# Mutating a minibinder against a bacterial MmcQ/YjbR family DNA-binding protein

Target sequence: MNINDLKNYCLNKKGVYIDFPFDDRTITFKIGSKMFALSDIKTGEEKNLKVNLKCNPELAMDLRNIYEGVIPGWHMNKKHWNSVFLNSDIPINEIFKMIDHSYELVFKSLKKSEKAKIEV

Starting binder: QLPPLSPEEEARIQARADELLPEFRELDRSMKRDGVPMSLPGAIMFYIAQQPDIQDAEEMAYLKRAMLKKLQ

Folding the sequences together gives this model.
């Protein structure tokens, strides 16, 4: 799985757009005013390619115990964010579920007006 | 480009910025140790964007401006 595969999967979700809000290398996938996924487009080696995803705290702990490729969010809030390595011991279908979970969490946290714009 | 704040809103922004600074300084120090090449304005936004209680894009912009000024 490469950065283009990540981009294509995220962009197919309703209301998703790309932004670079922090620097020119941190690609950020957003809905409304919130981010649900972010990655470094200049990681270099694909084995180091990871995506930061929001996660329910209890599930985040479980996923870290199941998969070597799931670690506490790197330089992020470690209760609510995981770093997920895209070319690790994680089946691709599980990575897609983790992306879906992050999207759903962030969508539920949006203001009613922001949700309405996406659902139209 | 940001709309002017009322005196009460400005006070809340400044107070919140003061609350965020100590934890942000820790994050900034950690990122520099790990060689993360993010600028100071970028790192502030990276920190603010993670806060669960800060959901409004305008509030994020006011906080970034306040924090950046306090760090100079």
């Amino acid at each position: 799985m490469n950065i283009n595969d990540l981009k294509n999967y995220c962009l197919n979700k309703k209301g998703v757009y790309i932004d670079f809000p922090f620097d020119d290398r941190t690609i950020t996938f957003k809905i409304g005013s919130k981010m649900f996924a972010l990655s470094d487009i200049k990681t270099g080696e694909e084995k180091n390619l990871k995506v930061n995803l929001k996660c329910n705290p209890e599930l985040a702990m479980d996923l870290r115990n199941i998969y070597e490729g799931v670690i506490p969010g790197w330089h992020m809030n470690k209760k609510h964010w995981n770093s997920v390595f895209l070319n690790s011991d994680i089946p691709i279908n599980e990575i897609f579920k983790m992306i879906d979970h992050s999207y759903e969490l962030v969508f539920k946290s949006l203001k009613k007006s922001e949700k309405a714009k996406i659902e139209v | 480009q940001l709309p002017p704040l009322s005196p009460e809103e400005e006070a809340r922004i400044q107070a919140r910025a003061d609350e965020l600074l100590p934890e942000f300084r820790e994050l900034d120090r950690s990122m520099k140790r790990d060689g993360v090449p993010m600028s100071l304005p970028g790192a502030i936004m990276f920190y603010i964007a993670q806060q669960p209680d800060i959901q409004d894009a305008e509030e994020m912009a006011y906080l970034k401006r306040a924090m950046l000024k306090k760090l100079q």

Every structure and binding outcome here comes from computation rather than experiment.

## Met31 to Ser, Gln50 to Tyr, Met60 to Ser

Problem: In the starting binder, our first reference, Met31 rests against target His75 and Met60 grazes target Ser33. Binder Gln50 touches target Met76 and hydrogen-bonds to the target backbone at His75 and Asn77. Could you tell me whether these mutations improve affinity?

Solution: No, predicted affinity drops sharply, and no reliable pose emerges. Losing glutamine's hydrogen bonds may contribute.

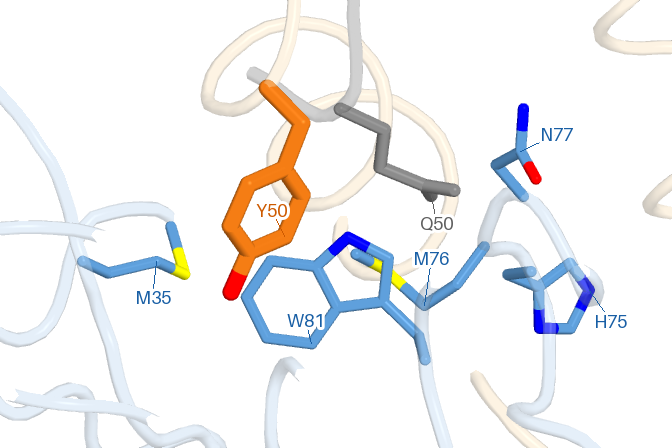
Gln50 to Tyr (old side chain gray, new orange), with target residues including His75, Met76 and Asn77 in blue. Each close-up shows one of several predicted models, with close polar atoms joined by dashes; only those that persist from model to model count as bonds in the text.

## Ala49 to Lys

Problem: Ala49, in the binder's second helix, meets target Phe22 and Met35. Does lysine reduce binding?

Solution: Yes, it greatly reduces predicted binding, leaving the binder's placement uncertain. This greasy patch probably accommodates a charge poorly.

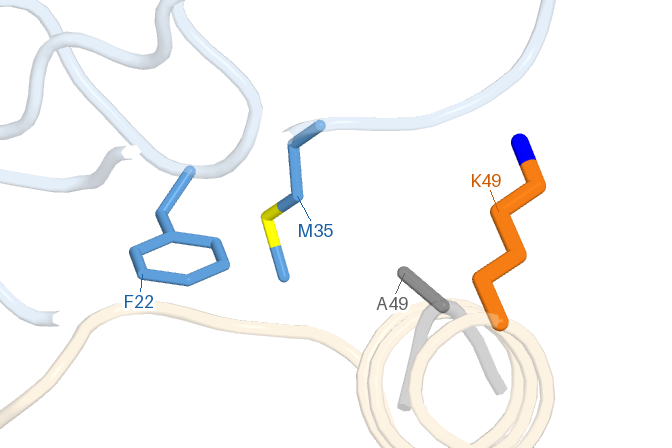
Ala49 to Lys, with target Phe22 and Met35.

## Phe46 to Asn

Problem: On the same helix, Phe46 nestles among target Phe22, Leu38, His75 and Met76. Would you expect asparagine to loosen the hold?

Solution: Yes, the modelled hold loosens drastically, with no dependable pose. Small, polar asparagine likely cannot fill the ring's hydrophobic pocket.

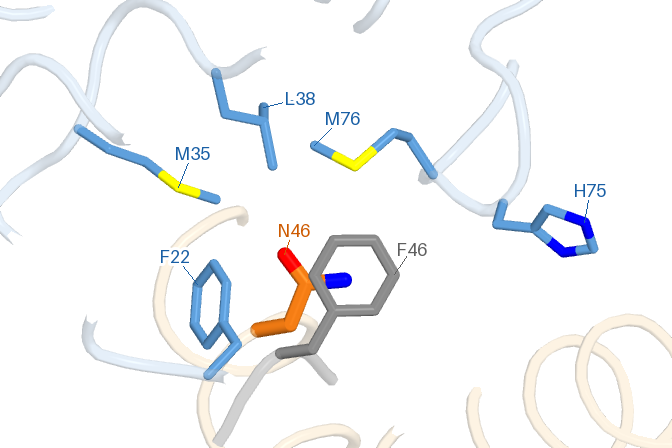
Phe46 to Asn, with target Phe22, Leu38, His75 and Met76.

## Ser30 to Ile

Problem: Ser30, in the binder's first helix, hydrogen-bonds to target His75. Imagine isoleucine there. How would affinity compare?

Solution: Predicted affinity is far lower than the reference's, and the complex is unresolved. Isoleucine lacks the hydroxyl for that bond and may crowd the histidine.

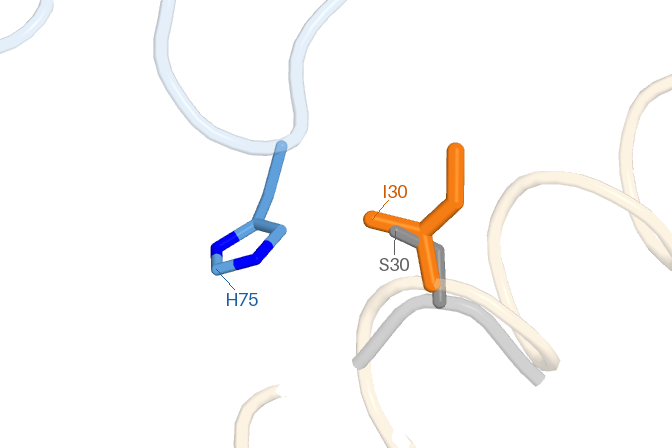
Ser30 to Ile, with target His75.

## Leu27 to Ala, Phe46 to Asp, Gln50 to Met

Problem: Binder Leu27 leans on target His75, while binder Phe46 fills its pocket and Gln50 bonds to the target backbone. If I introduce these mutations, does binding go down?

Solution: Yes, predicted binding drops steeply, without a settled pose. Burying aspartate is a plausible cause, though the effects cannot be separated.

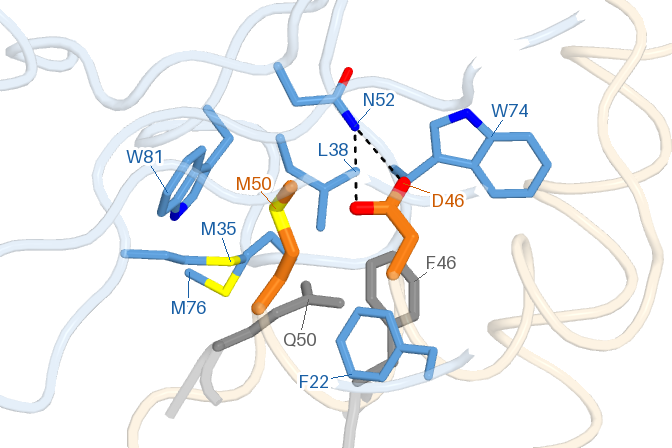
Gln50 to Met and Phe46 to Asp, with target Phe22, Leu38, Met76 and Trp81.

## Met45 to Lys, Gln50 to Glu, Ala57 to Phe

Problem: Binder Met45 contacts target Phe22, binder Gln50 bonds to the target backbone, and binder Ala57 brushes target Ser33. Do these mutations improve affinity?

Solution: No, computed affinity falls heavily, and the docking is unclear. The new charges may suit this largely nonpolar region badly.

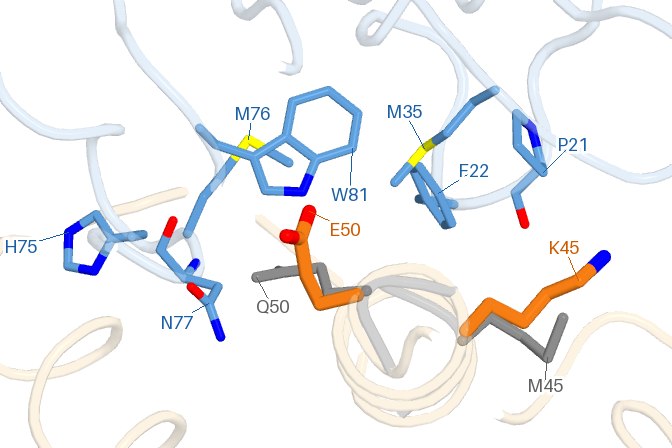
Met45 to Lys and Gln50 to Glu, overlaid on the reference pose, with target Phe22, His75 and Asn77.

## Leu27 to Thr, Val36 to Leu, Asp56 to Gln

Problem: Binder Leu27 touches target His75. In the binder's loops, Val36 meets target Trp74 and Asp56 forms a salt bridge with target Lys111. Do these mutations reduce binding?

Solution: Yes, predicted binding is much weaker, with no trustworthy pose. Neutral glutamine cannot keep the salt bridge, which may be part of the cost.

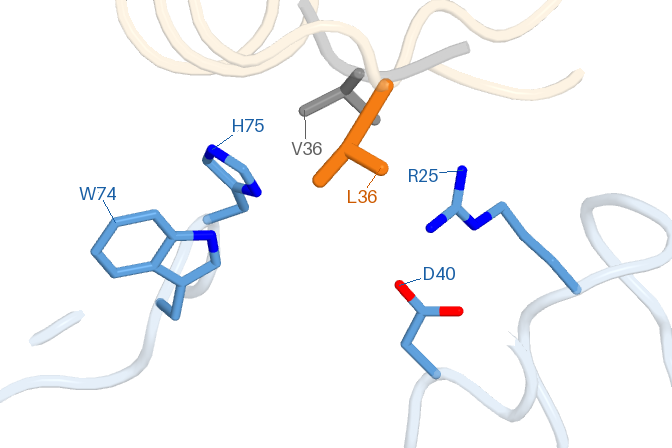
Val36 to Leu, with target Arg25, Trp74 and His75.

## Met31 to Leu

Problem: Met31, in the binder's first helix, lies against target His75. Would you expect leucine to loosen the hold?

Solution: No, the predicted hold is about unchanged. Leucine keeps that contact, suggesting that a similarly sized hydrophobic side chain suffices. The starting design remains the reference.

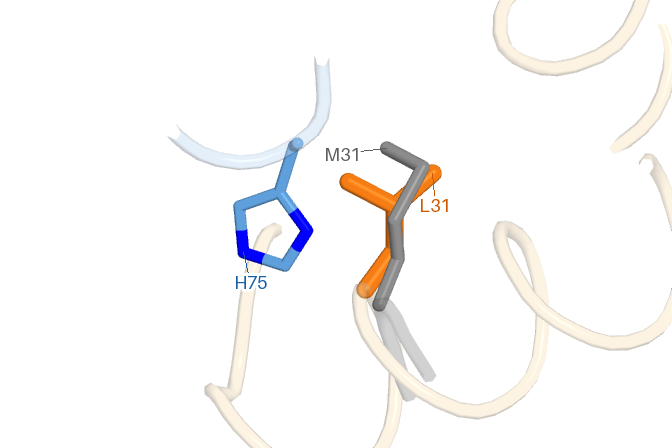
Met31 to Leu, with target His75.

## Met31 to Phe, Gln50 to Gly, Asp56 to Lys

Problem: Binder Met31 and Gln50 both engage target His75, and binder Asp56 pairs with target Lys111. Imagine all three mutated. How would affinity compare?

Solution: Predicted affinity is far lower, and the binder finds no convincing position. Glycine removes the bonding side chain, and lysine may repel target Lys111.

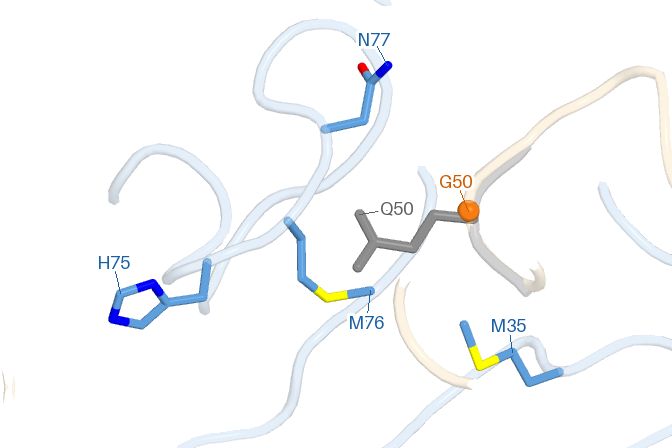
Gln50 to Gly, overlaid on the reference pose, with target His75, Met76 and Asn77.

## Met31 to Phe, Met45 to Asn, Gln51 to Tyr

Problem: Binder Met31 and Met45 contact target His75 and Phe22 respectively, while binder loop residue Gln51 skims target Lys34. If I mutate them, does binding go down?

Solution: Yes, computed binding plunges, leaving the pose in doubt. Phenylalanine may be too bulky, or asparagine too polar.

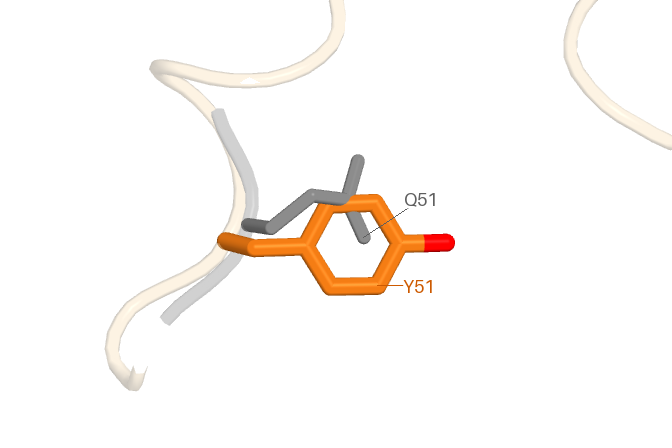
Gln51 to Tyr, overlaid on the reference pose, with no target residue close enough to draw.

## Ile54 to Thr

Problem: Binder loop residue Ile54 scarcely reaches target Lys34. Could you tell me whether threonine improves affinity?

Solution: Yes, predicted affinity improves, and this design becomes the reference. Thr54 makes a backbone hydrogen bond with target Lys34, and binder Gln50 gains one with target Trp81. Binder Pro52 now meets target His80, while binder Pro37 leaves target Arg25. The loop probably seats better.

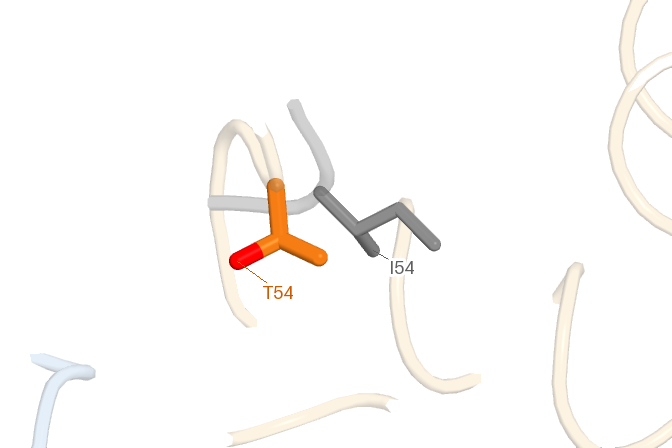
Ile54 to Thr, with no target residue close enough to draw.

## Met31 to Leu, Phe46 to Arg, Gln50 to Ala

Problem: Binder Met31 and Phe46 touch target His75, and binder Gln50 bonds to target His75, Asn77 and Trp81. Do these mutations reduce binding?

Solution: Yes, predicted binding falls severely, with no credible pose. Leu31 was tolerated earlier, so the charge in the pocket and the missing glutamine are likelier causes.

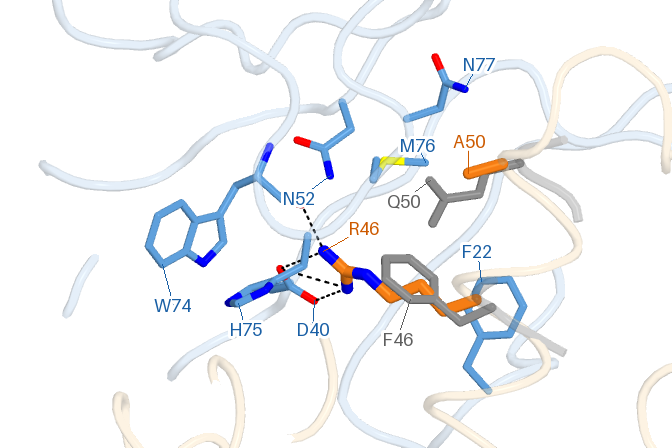
Phe46 to Arg and Gln50 to Ala, with target Phe22, His75, Met76 and Asn77.

## Pro52 to Glu

Problem: Binder loop residue Pro52 sits against target His80. Would you expect glutamate to loosen the hold?

Solution: Yes, the modelled hold loosens greatly, and placement becomes unreliable. Proline's ring may both supply the contact and stiffen the loop.

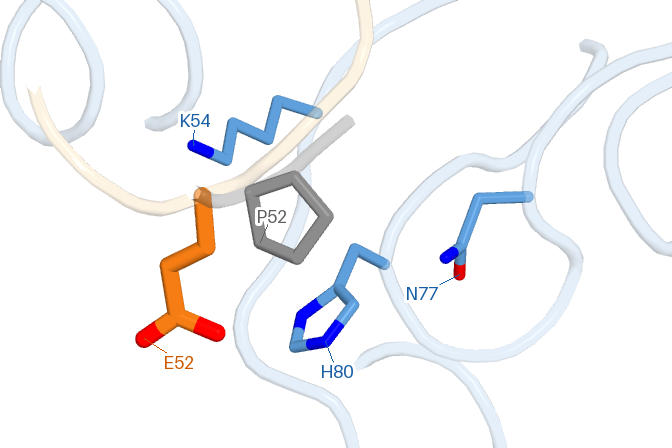
Pro52 to Glu, with target Lys54, Asn77 and His80.

## Met45 to Leu, Ala49 to Met, Gln55 to Ala

Problem: Binder Met45 and Ala49 touch target Phe22, with Ala49 also reaching target Met35. Binder Gln55 grazes target Lys34 and Lys111. With these mutations, how would affinity compare?

Solution: Predicted affinity is higher, and all three join the reference. Leu45 contacts target Pro21 and Phe22, Met49 keeps alanine's partners, and Ala55 brushes target Ser33 and Lys34. Fuller hydrophobic packing may help, though no mutation is isolated.

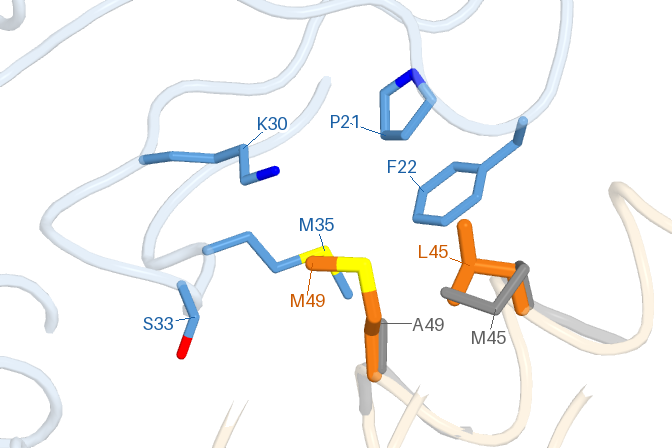
Ala49 to Met and Met45 to Leu, with target Pro21, Phe22 and Met35.

## Ala57 to Gly

Problem: Ala57, in the binder's third helix, lightly touches target Ser33. If I introduce glycine, does binding go down?

Solution: Yes, predicted binding drops sharply. The light touch persists and binder Pro37 regains target Arg25, so contacts do not explain the loss. Flexible glycine may destabilize the helix.

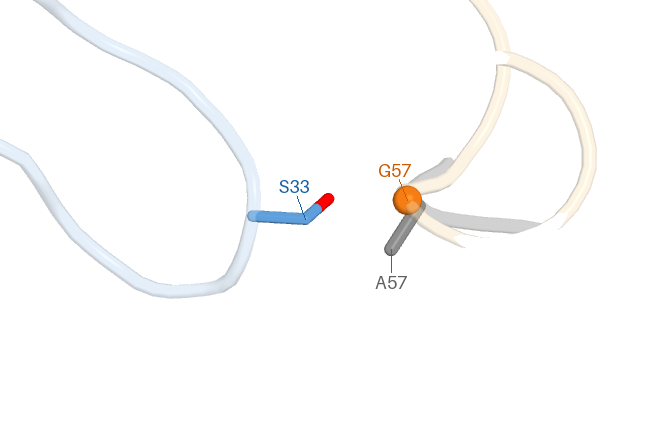
Ala57 to Gly, with target Ser33.

## Leu27 to Gln, Leu45 to Val, Ala57 to Asn

Problem: Binder Leu27 meets target His75, binder Leu45 covers target Pro21 and Phe22, and binder Ala57 skims target Ser33. Do these mutations improve affinity?

Solution: No, computed affinity drops steeply, with no clear pose. Reduced hydrophobic packing or less stable helices could be responsible.

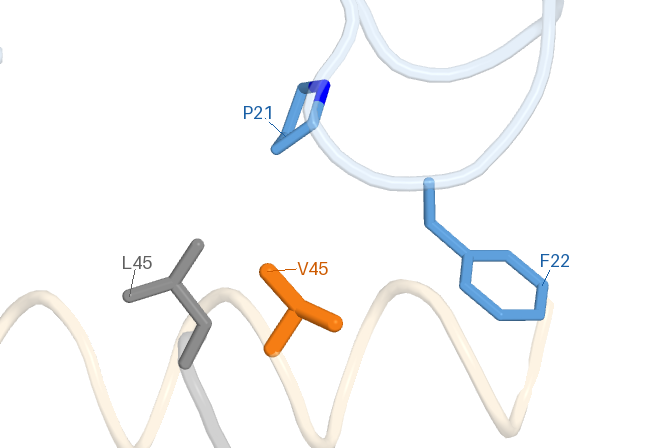
Leu45 to Val, with target Pro21 and Phe22.

## Leu20 to Met, Thr54 to Val, Lys70 to Arg

Problem: Leu20 and Lys70, in the binder's first and third helices, make no lasting target contact. Binder Thr54 has a backbone bond with target Lys34. Do these mutations reduce binding?

Solution: No, they increase predicted binding, and all three join the reference. Val54 keeps the bond, which needs no hydroxyl, while Met20 and Arg70 stay off the interface. Binder Pro37 and Met38 pick up target Arg25 and Asp23 respectively. A subtle repositioning may explain the gain, but its source is unclear.

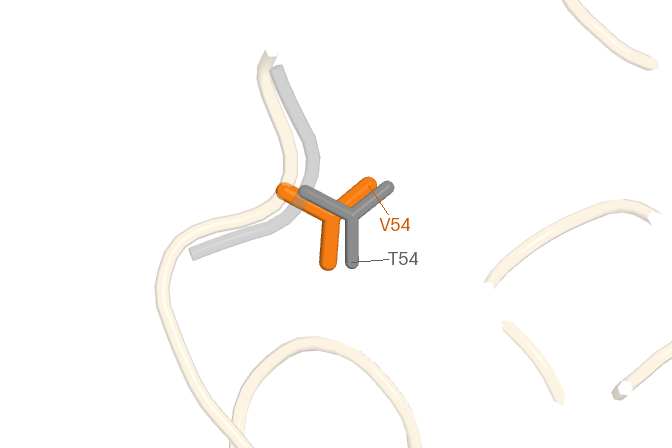
Thr54 to Val, with no target residue close enough to draw.

## Met38 to Gln

Problem: Binder loop residue Met38 lies against target Phe22 and Asp23. Would you expect glutamine to loosen the hold?

Solution: Yes, the predicted hold loosens greatly. Gln38 keeps only target Phe22. Binder Asp34 and Leu45 lose their packing against target Trp74 and Phe22 respectively, and binder Phe46 trades target His75 for Met35. The polar amide seems to unsettle the surrounding interface.

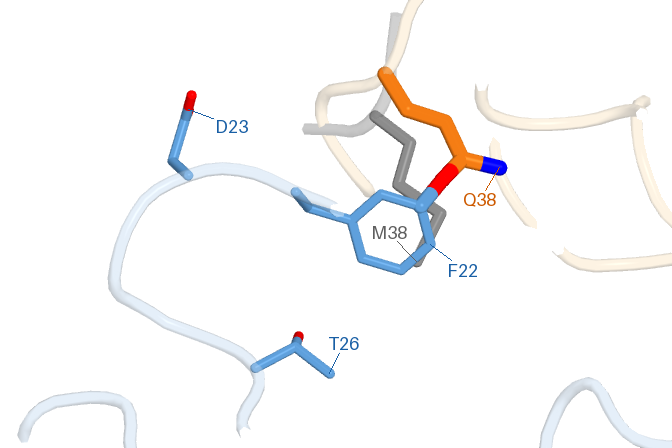
Met38 to Gln, with target Phe22, Asp23 and Thr26.

## What this target wants

The best design carries Leu20 to Met, Met45 to Leu, Ala49 to Met, Ile54 to Val, Gln55 to Ala and Lys70 to Arg. It is predicted to bind far better than the start, with a confidently modelled interface.

Its sequence: QLPPLSPEEEARIQARADEMLPEFRELDRSMKRDGVPMSLPGAILFYIMQQPDVADAEEMAYLKRAMLKRLQ

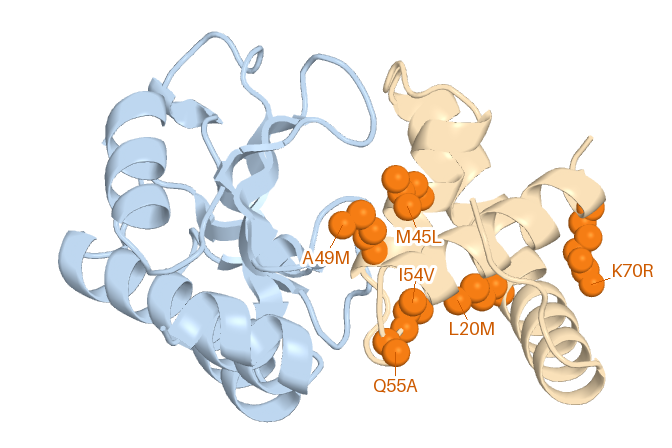
The whole complex, with the target pale blue, the binder pale orange and the mutated side chains as orange spheres.

The predictions favor hydrophobic binder side chains around target Phe22: Met38, Leu45, aromatic Phe46 and Met49. Around target His75, they favor the binder's Leu27 and methionine or leucine at 31, with hydrogen bonds from Ser30, Asp34 and Gln50. That glutamine also reaches target Asn77 and Trp81, although it was never mutated alone.

In the binder's following loop, the favored arrangement has Pro52 against target His80, valine or threonine at 54 making a backbone bond with target Lys34, and Asp56 paired with target Lys111.

The predictions argue against polar or charged side chains at binder positions 38, 46 and 49, isoleucine at 30, glutamate at 52, and glycine at 57, even though that last position hardly touches the target.